Client: The site on this bacterial four helix bundle protein mixes a few hydrophobic side chains with lysines, a glutamate and small polar groups. How can a nanobody cover the greasy parts while accommodating the polar ones?

The target is: MTFPFEQLEVWRRSVSFAEKLLSFADQKIDRKDAFSLGEQLRRAVISISNNIAEGGGRNNRKEKKYFYNIARGSVYEVVSLLEICKRRGYLEQGGHATLYRDAEEIARMLSGLMNSAS

The starting nanobody is: QVQLQESGGGLVQTGGSLRLSCKASGRTSDIETMAWSRQAPGKQREFVASISLDLGLTYYSGSVKGRFTVSRDNAKETVYLQMNDLKPEDSAVYYCAAARYFRPRLSESDFDYWGRGTQVTVSS

In silico complex, binder last:
């Protein structure tokens, strides 16, 4: 049995993105920042996939769009946190560019999904 | 196409150390993860360790955690496996593998490219 949101490419990408960023937070963010920067990053990235799943489960178009918009806002929060990670020395330019590109793709997919729900 | 070539295998005493290398060539921009697996005679191939090329994220099987360290040198397109405190149970053919995406726990089917392997033998 497959839940409807599991068929959304953006959901699959958001779970992969979360898996990558949780690993990054675990391995690269020092203990001194773990319960501030690290915790904020973990919460934000998990929120992306969870809000996509919630939107996917709603029948009402406005409710779907509401949750997809929250998910996109969480992508923006992750991008902001990744910049902080880079300036704190936890993330090199190549790794930052990779994660930034991943976030851009998810945000674009969410914007497209919200527009089709209108 | 990506080709992977392992080196550094050999015979070592229990408690000793070896460093394996895996050099990638070809269209290496297509890969995100490189990994090590091993296969002892009569056993299934098992995951050992992996590393993300862009992020340097690492993952280890429980049997090697704390003793083995995977690392990368992206300028040389090479990953390494430093094996310390070797035990006879670590004797196996060690294979390098590569995938187009990163996951902390990749199965054998997730890897698109495999090397030919290098023998590691740990004597009692």
């Amino acid at each position: 049995m497959t839940f409807p949101f599991e068929q959304l490419e953006v959901w699959r990408r958001s779970v992969s993105f979360a898996e990558k960023l949780l690993s990054f937070a675990d391995q690269k963010i020092d203990r001194k920042d773990a319960f501030s920067l690290g915790e904020q990053l973990r919460r934000a990235v998990i929120s992306i996939s969870n809000n996509i799943a919630e939107g996917g489960g709603r029948n009402n178009r406005k409710e779907k769009k509401y949750f997809y918009n929250i998910a996109r806002g969480s992508v923006y929060e992750v991008v902001s946190l990744l910049e902080i990670c880079k300036r704190r020395g936890y993330l090199e330019q190549g790794g930052h560019a990779t994660l930034y590109r991943d976030a851009e793709e998810i945000a674009r997919m969410l914007s497209g999904l919200m527009n089709s729900a209108s | 196409q990506v080709q992977l070539q392992e080196s550094g295998g050999g015979l070592v005493q229990t408690g000793g150390s070896l460093r394996l290398s895996c050099k990638a060539s070809g269209r290496t921009s297509d890969i995100e993860t490189m990994a090590w697996s091993r296969q002892a005679p009569g056993k299934q191939r098992e995951f050992v360790a992996s590393i993300s090329l862009d992020l340097g994220l690492t993952y280890y099987s429980g049997s090697v955690k704390g003793r083995f360290t995977v690392s990368r040198d992206n300028a040389k397109e090479t990953v390494y496996l430093q094996m310390n405190d070797l035990k006879p149970e670590d004797s196996a053919v060690y294979y390098c593998a590569a995938a187009r995406y990163f996951r902390p726990r990749l199965s054998e089917s997730d890897f698109d490219y495999w090397g030919r392997g290098t023998q590691v033998t740990v004597s009692s």

Consultant: It begins with CDR2 against the helices, and Phe102 and Pro104 of CDR3 against target Lys20 and Glu19. Numbering is sequential along each chain, with no antibody scheme. Each effect rests on how a predicted interface scores, so structures and outcomes alike are computed, not measured.

Client: Binder Asp54 in CDR2 hydrogen-bonds to target Thr98. What does D54N do?

Consultant: Computed binding stays about level, and the starting design remains the baseline, meaning the best so far. Asn54 only grazes target Gly94, Gly95 and Thr98, which suggests that neither the charge nor the hydrogen bond is essential.

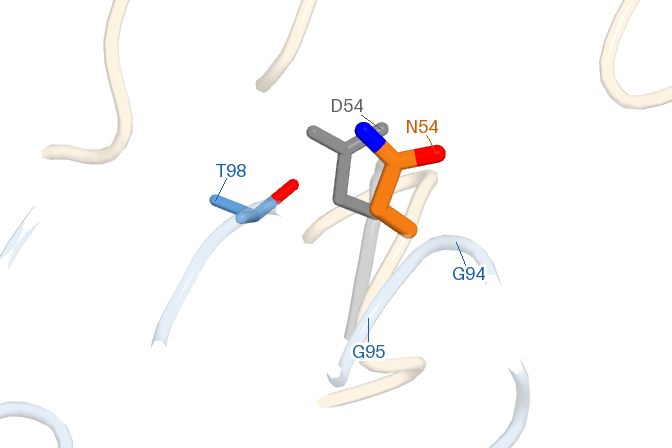
D54N beside target Gly94, Gly95 and Thr98, with the old side chain gray, the new one orange and target residues blue. Each close-up shows one of several predicted models, with close polar atoms joined by dashes; the text goes by what most predictions agree on, which may be fewer bonds.

Client: And D54N+L55F? Besides Asp54, this replaces binder Leu55, which rests against target Lys20, Gly95 and Leu99.

Consultant: That variant ranks far worse and has no reliable placement. Since D54N alone changes little, phenylalanine is the likely cause. Its rigid ring may be too bulky for the space leucine occupies.

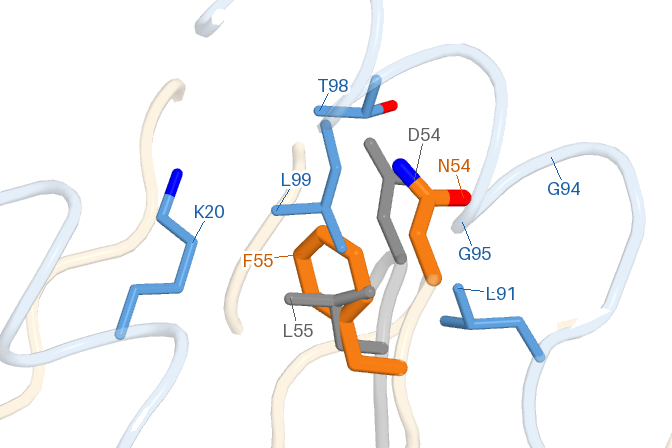
D54N+L55F with target Lys20, Leu91, Gly94, Gly95, Thr98 and Leu99.

Client: Binder Gly56 makes a backbone hydrogen bond to target Lys28. How does G56D fare?

Consultant: The modelled interface improves, and this becomes the baseline. Asp56 keeps the backbone bond, while binder Glu32 in CDR1 gains a salt bridge to target Lys20, though it also approaches the like-charged target Asp102. An acid may suit this lysine-rich neighborhood, even without a salt bridge of its own.

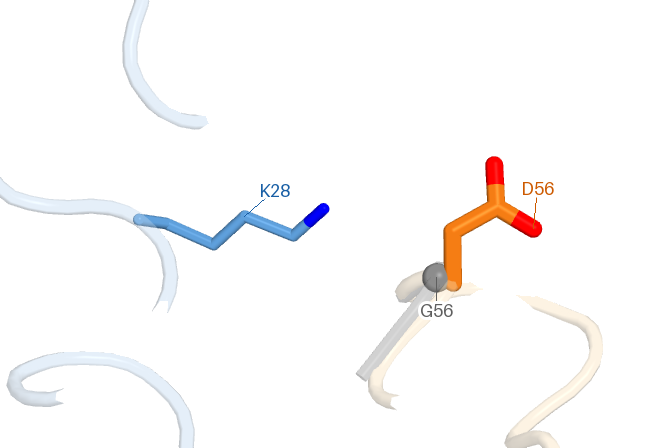
G56D beside target Lys28.

Client: What about D54H+L57Y+P104R? Binder Asp54 bonds to target Thr98, Leu57 lies across target Ser23, Phe24, Gln27 and Lys28, and Pro104 meets target Glu19.

Consultant: Computed binding goes down sharply, leaving no trustworthy pose. Three larger side chains could crowd the interface, but the blame cannot be assigned to any one.

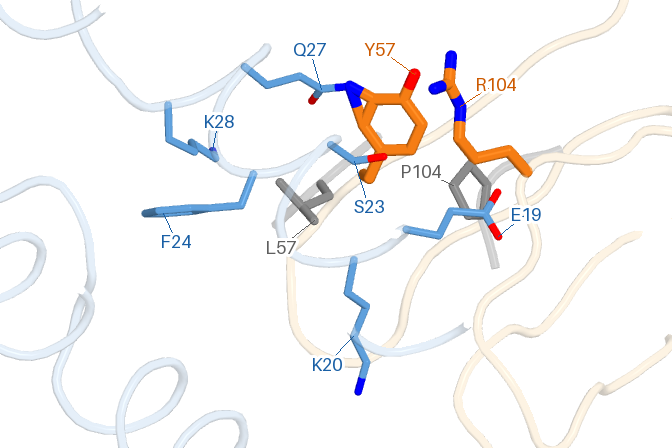
L57Y and P104R with target Glu19, Lys20, Ser23, Phe24, Gln27 and Lys28.

Client: Take L55I alone, at the leucine touching target Lys20, Gly95 and Leu99.

Consultant: It is inferior by the score. Ile55 touches the same three residues, so the contacts do not explain the drop. Branching closer to the backbone may fit less comfortably in this version of the loop.

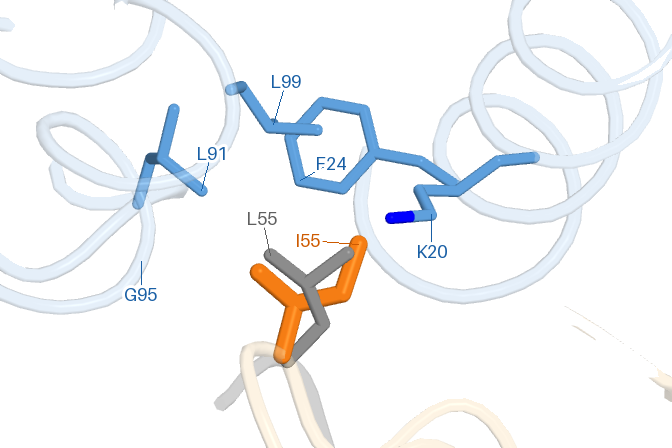
L55I among target Lys20, Phe24, Leu91, Gly95 and Leu99.

Client: Binder Asp56 and Thr58 bond through their backbones to target Lys28 and Gln27, and Phe102 leans on target Glu19 and Lys20. What follows from D56A+T58H+F102K?

Consultant: This variant is expected to be a weaker binder. Both backbone bonds survive, but binder Lys102 hardly reaches target Lys20. Losing ring packing and bringing like charges together could hurt, as could removing the acid at 56.

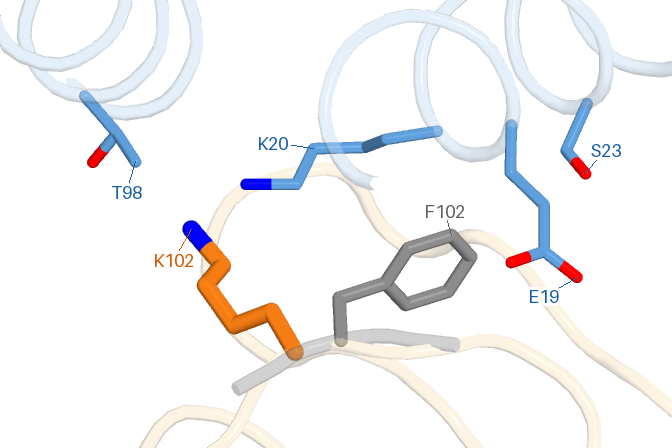
F102K with target Glu19, Lys20, Ser23 and Thr98.

Client: And T58D+F102M, replacing that same threonine by target Gln27 and the ring on target Glu19 and Lys20?

Consultant: The modelled interface deteriorates. Asp58 retains the backbone bond, but Met102 settles against target Arg13, Ser16, Phe17 and Asp102. Binder Pro104 leaves target Glu19, while Asp56 gains a salt bridge to target Lys28. The shift in CDR3 contacts may cost more than that bridge returns, though neither edit is isolated.

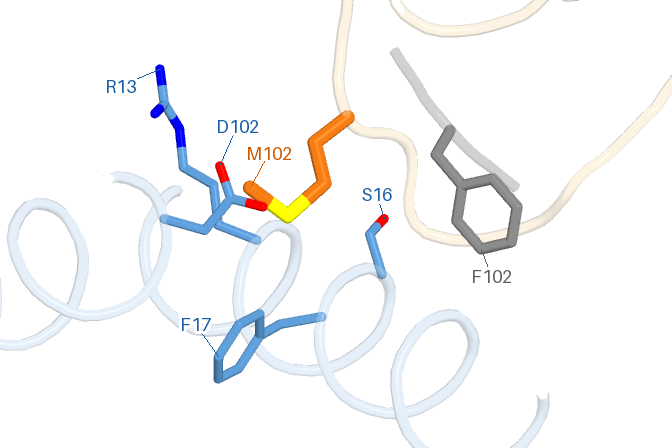
F102M, with the old binder laid onto the new pose, near target Arg13, Ser16, Phe17 and Asp102.

Client: How about L55I+D56A+Y59R? Binder Leu55 contacts target Lys20, Gly95 and Leu99, Asp56 bonds to target Lys28, and Tyr59 both touches and hydrogen-bonds to target Ser23.

Consultant: It ranks worse. Ala56 and Arg59 preserve the hydrogen bonds, Ile55 adds target Phe24, and binder Leu57 adds target Lys20, but the tyrosine's packing disappears. A more positive loop may be unwelcome near the lysines, although L55I already carries a penalty alone.

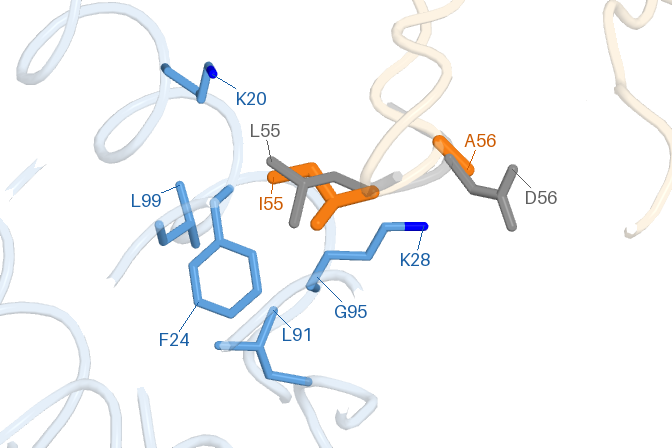
L55I and D56A with target Lys20, Phe24, Lys28, Leu91, Gly95 and Leu99.

Client: Binder Ser52 in CDR2 has no consistent contact with the target. What happens with S52Y?

Consultant: The ranking is essentially unchanged, so the baseline still carries only G56D. Tyr52 lies against target Lys20 and hydrogen-bonds to it. Binder Glu32 loses its bridge to that lysine, along with its closeness to target Asp102. Exchanging one lysine partner for another plausibly comes out even.

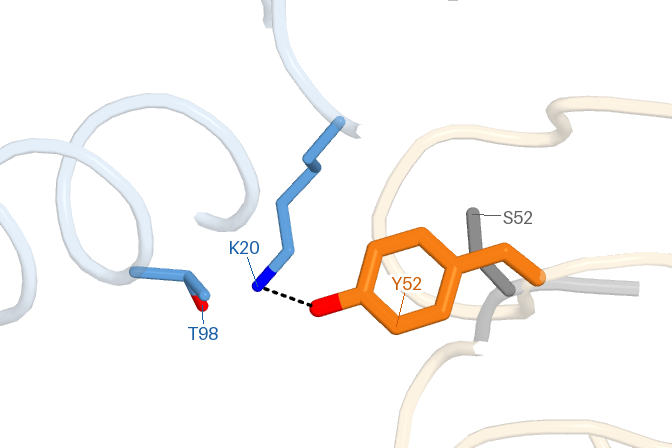
S52Y beside target Lys20 and Thr98.

Client: Then consider S52Y+L55I+F111G. Binder Leu55 sits on target Lys20, Gly95 and Leu99, while neither Ser52 nor Phe111 in CDR3 has a lasting target contact.

Consultant: Computed binding goes up, and all three edits join the baseline. Tyr52 again takes over target Lys20 from binder Glu32, Ile55 covers target Gly95 and Leu99, and binder Leu57 extends to the lysine. Gly111 makes no steady contact. Because S52Y alone is neutral and L55I alone unfavorable, either they cooperate or F111G acts indirectly, perhaps by reshaping CDR3.

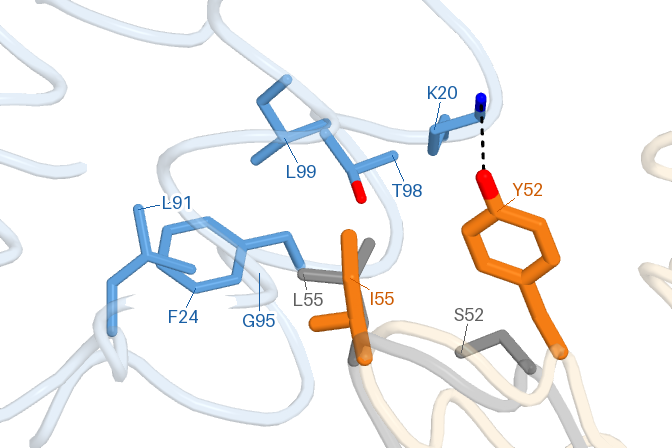
S52Y and L55I with target Lys20, Phe24, Leu91, Gly95, Thr98 and Leu99.

Client: What of E32Y+D54S+P104V? Binder Glu32 now lacks a regular partner, Asp54 bonds to target Thr98, and Pro104 rests on target Glu19.

Consultant: The variant is expected to be a much weaker binder, and its pose is too uncertain to read contacts from. Losing proline's rigidity or adding bulk in CDR1 might be responsible, but the edits cannot be separated.

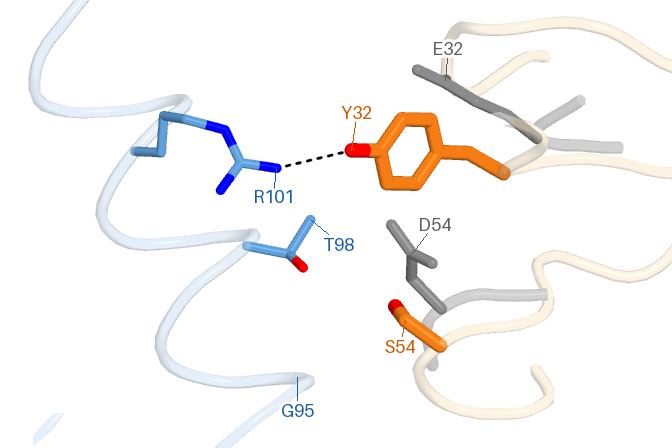
E32Y and D54S near target Gly95, Thr98 and Arg101.

Client: And Y52E+D54V+L57D? Binder Tyr52 holds target Lys20, Asp54 meets target Thr98, and Leu57 spans target Lys20, Ser23, Phe24, Gln27 and Lys28.

Consultant: By the score it is far inferior, with no dependable binding arrangement. Burying a carboxylate against target Phe24 would probably be costly, however inviting the nearby lysines look. The other two edits may contribute as well.

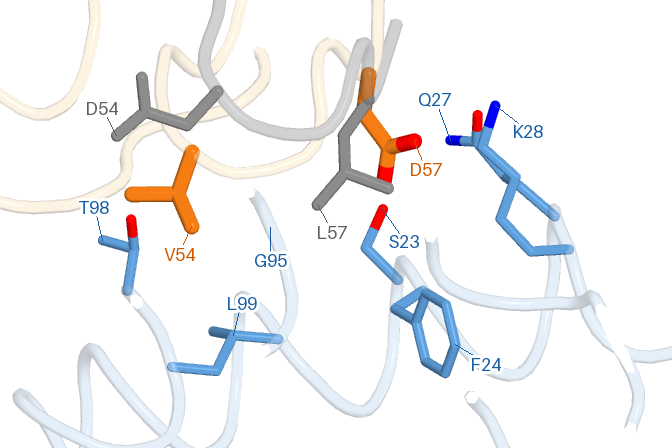
D54V and L57D with target Ser23, Phe24, Gln27, Lys28, Gly95, Thr98 and Leu99.

Client: Y52S+D56G restores two starting residues. In the baseline, Tyr52 engages target Lys20, and Asp56 only brushes target Gln27 and Lys28. How does it compare?

Consultant: It ranks worse. Ser52 has no stable contact, and Gly56 makes a backbone bond to target Lys28. Binder Glu32 and Asp54 both form salt bridges to target Lys20, and Asp54 gives up its bond to target Thr98. Those bridges apparently cannot make up for losing the tyrosine, the aspartate or both.

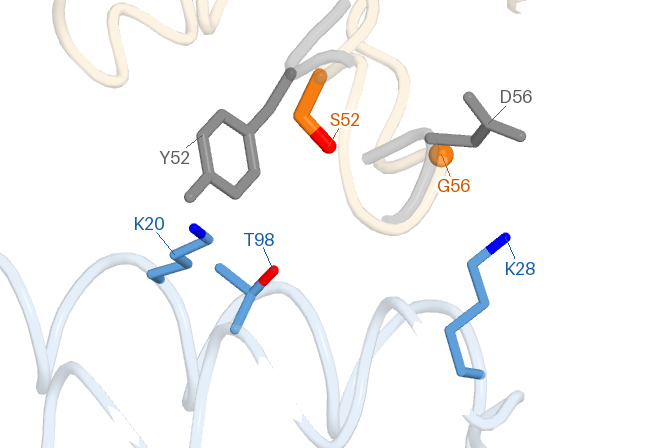
Y52S+D56G with target Lys20, Lys28 and Thr98.

Client: What does D54A+D112A do? Binder Asp54 touches and hydrogen-bonds to target Thr98, while Asp112 in CDR3 has no persistent target contact.

Consultant: The modelled interface improves, and both edits enter the baseline. Ala54 sits against target Thr98 without the hydrogen bond, and Ala112 still has no steady partner. A methyl group may supply the packing without the cost of stripping water from an acid, but an indirect effect of D112A is also possible.

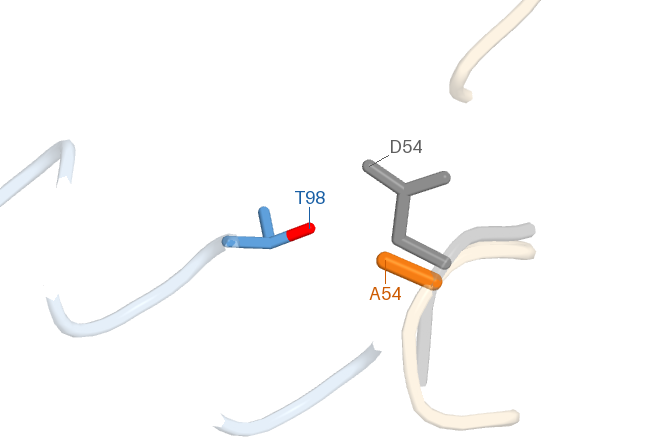
D54A beside target Thr98.

Client: And L57G, at the leucine lying over target Lys20, Ser23, Phe24, Gln27 and Lys28?

Consultant: Computed binding goes down steeply. Gly57 merely skims target Gln27. Binder Tyr52 loses its hydrogen bond to target Lys20, which pairs with binder Glu32 again, and Ile55 comes off target Gly95 and Leu99. The leucine therefore seems both to cover the helix and to keep its neighbors seated.

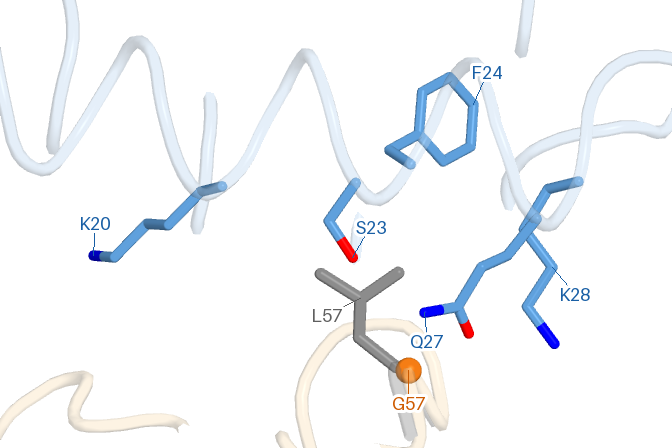
L57G with target Lys20, Ser23, Phe24, Gln27 and Lys28.

Client: Which design comes out best overall?

Consultant: The one carrying S52Y+D54A+L55I+G56D+F111G+D112A. It ranks far better than the start, and its interface is predicted with confidence.

Its sequence is: QVQLQESGGGLVQTGGSLRLSCKASGRTSDIETMAWSRQAPGKQREFVASIYLAIDLTYYSGSVKGRFTVSRDNAKETVYLQMNDLKPEDSAVYYCAAARYFRPRLSESDGAYWGRGTQVTVSS

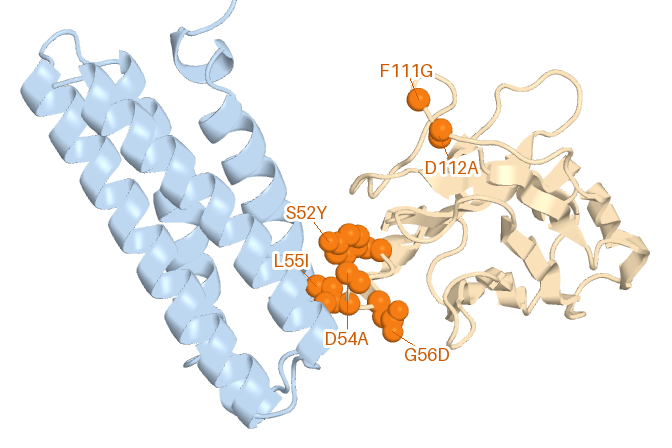
The whole final complex, with the target pale blue, the binder pale orange and side chains that differ from the start as orange spheres.

Client: So what does this target want from a binder?

Consultant: The predictions favor an interface carried by CDR2, with aliphatic side chains at its center. Leu57 has the clearest support, covering target Phe24 and its neighbors. Position 55 suits leucine or isoleucine against target Gly95 and Leu99, with isoleucine succeeding only alongside other edits. Alanine suffices at 54 against target Thr98.

Around that center, they favor Tyr52 on target Lys20, Asp56 near target Lys28 and Tyr59 on target Ser23. Position 58 bonds to target Gln27 through its backbone, with threonine retained. In CDR3, the preferred design keeps Phe102 and Pro104 against target Glu19.

They argue against removing the side chain at 57 and probably against an aromatic ring at 55. Charge at 57, extra positive residues near the target's lysines, and replacing binder Phe102 or Pro104 also look worth avoiding, though that evidence comes only from combined edits.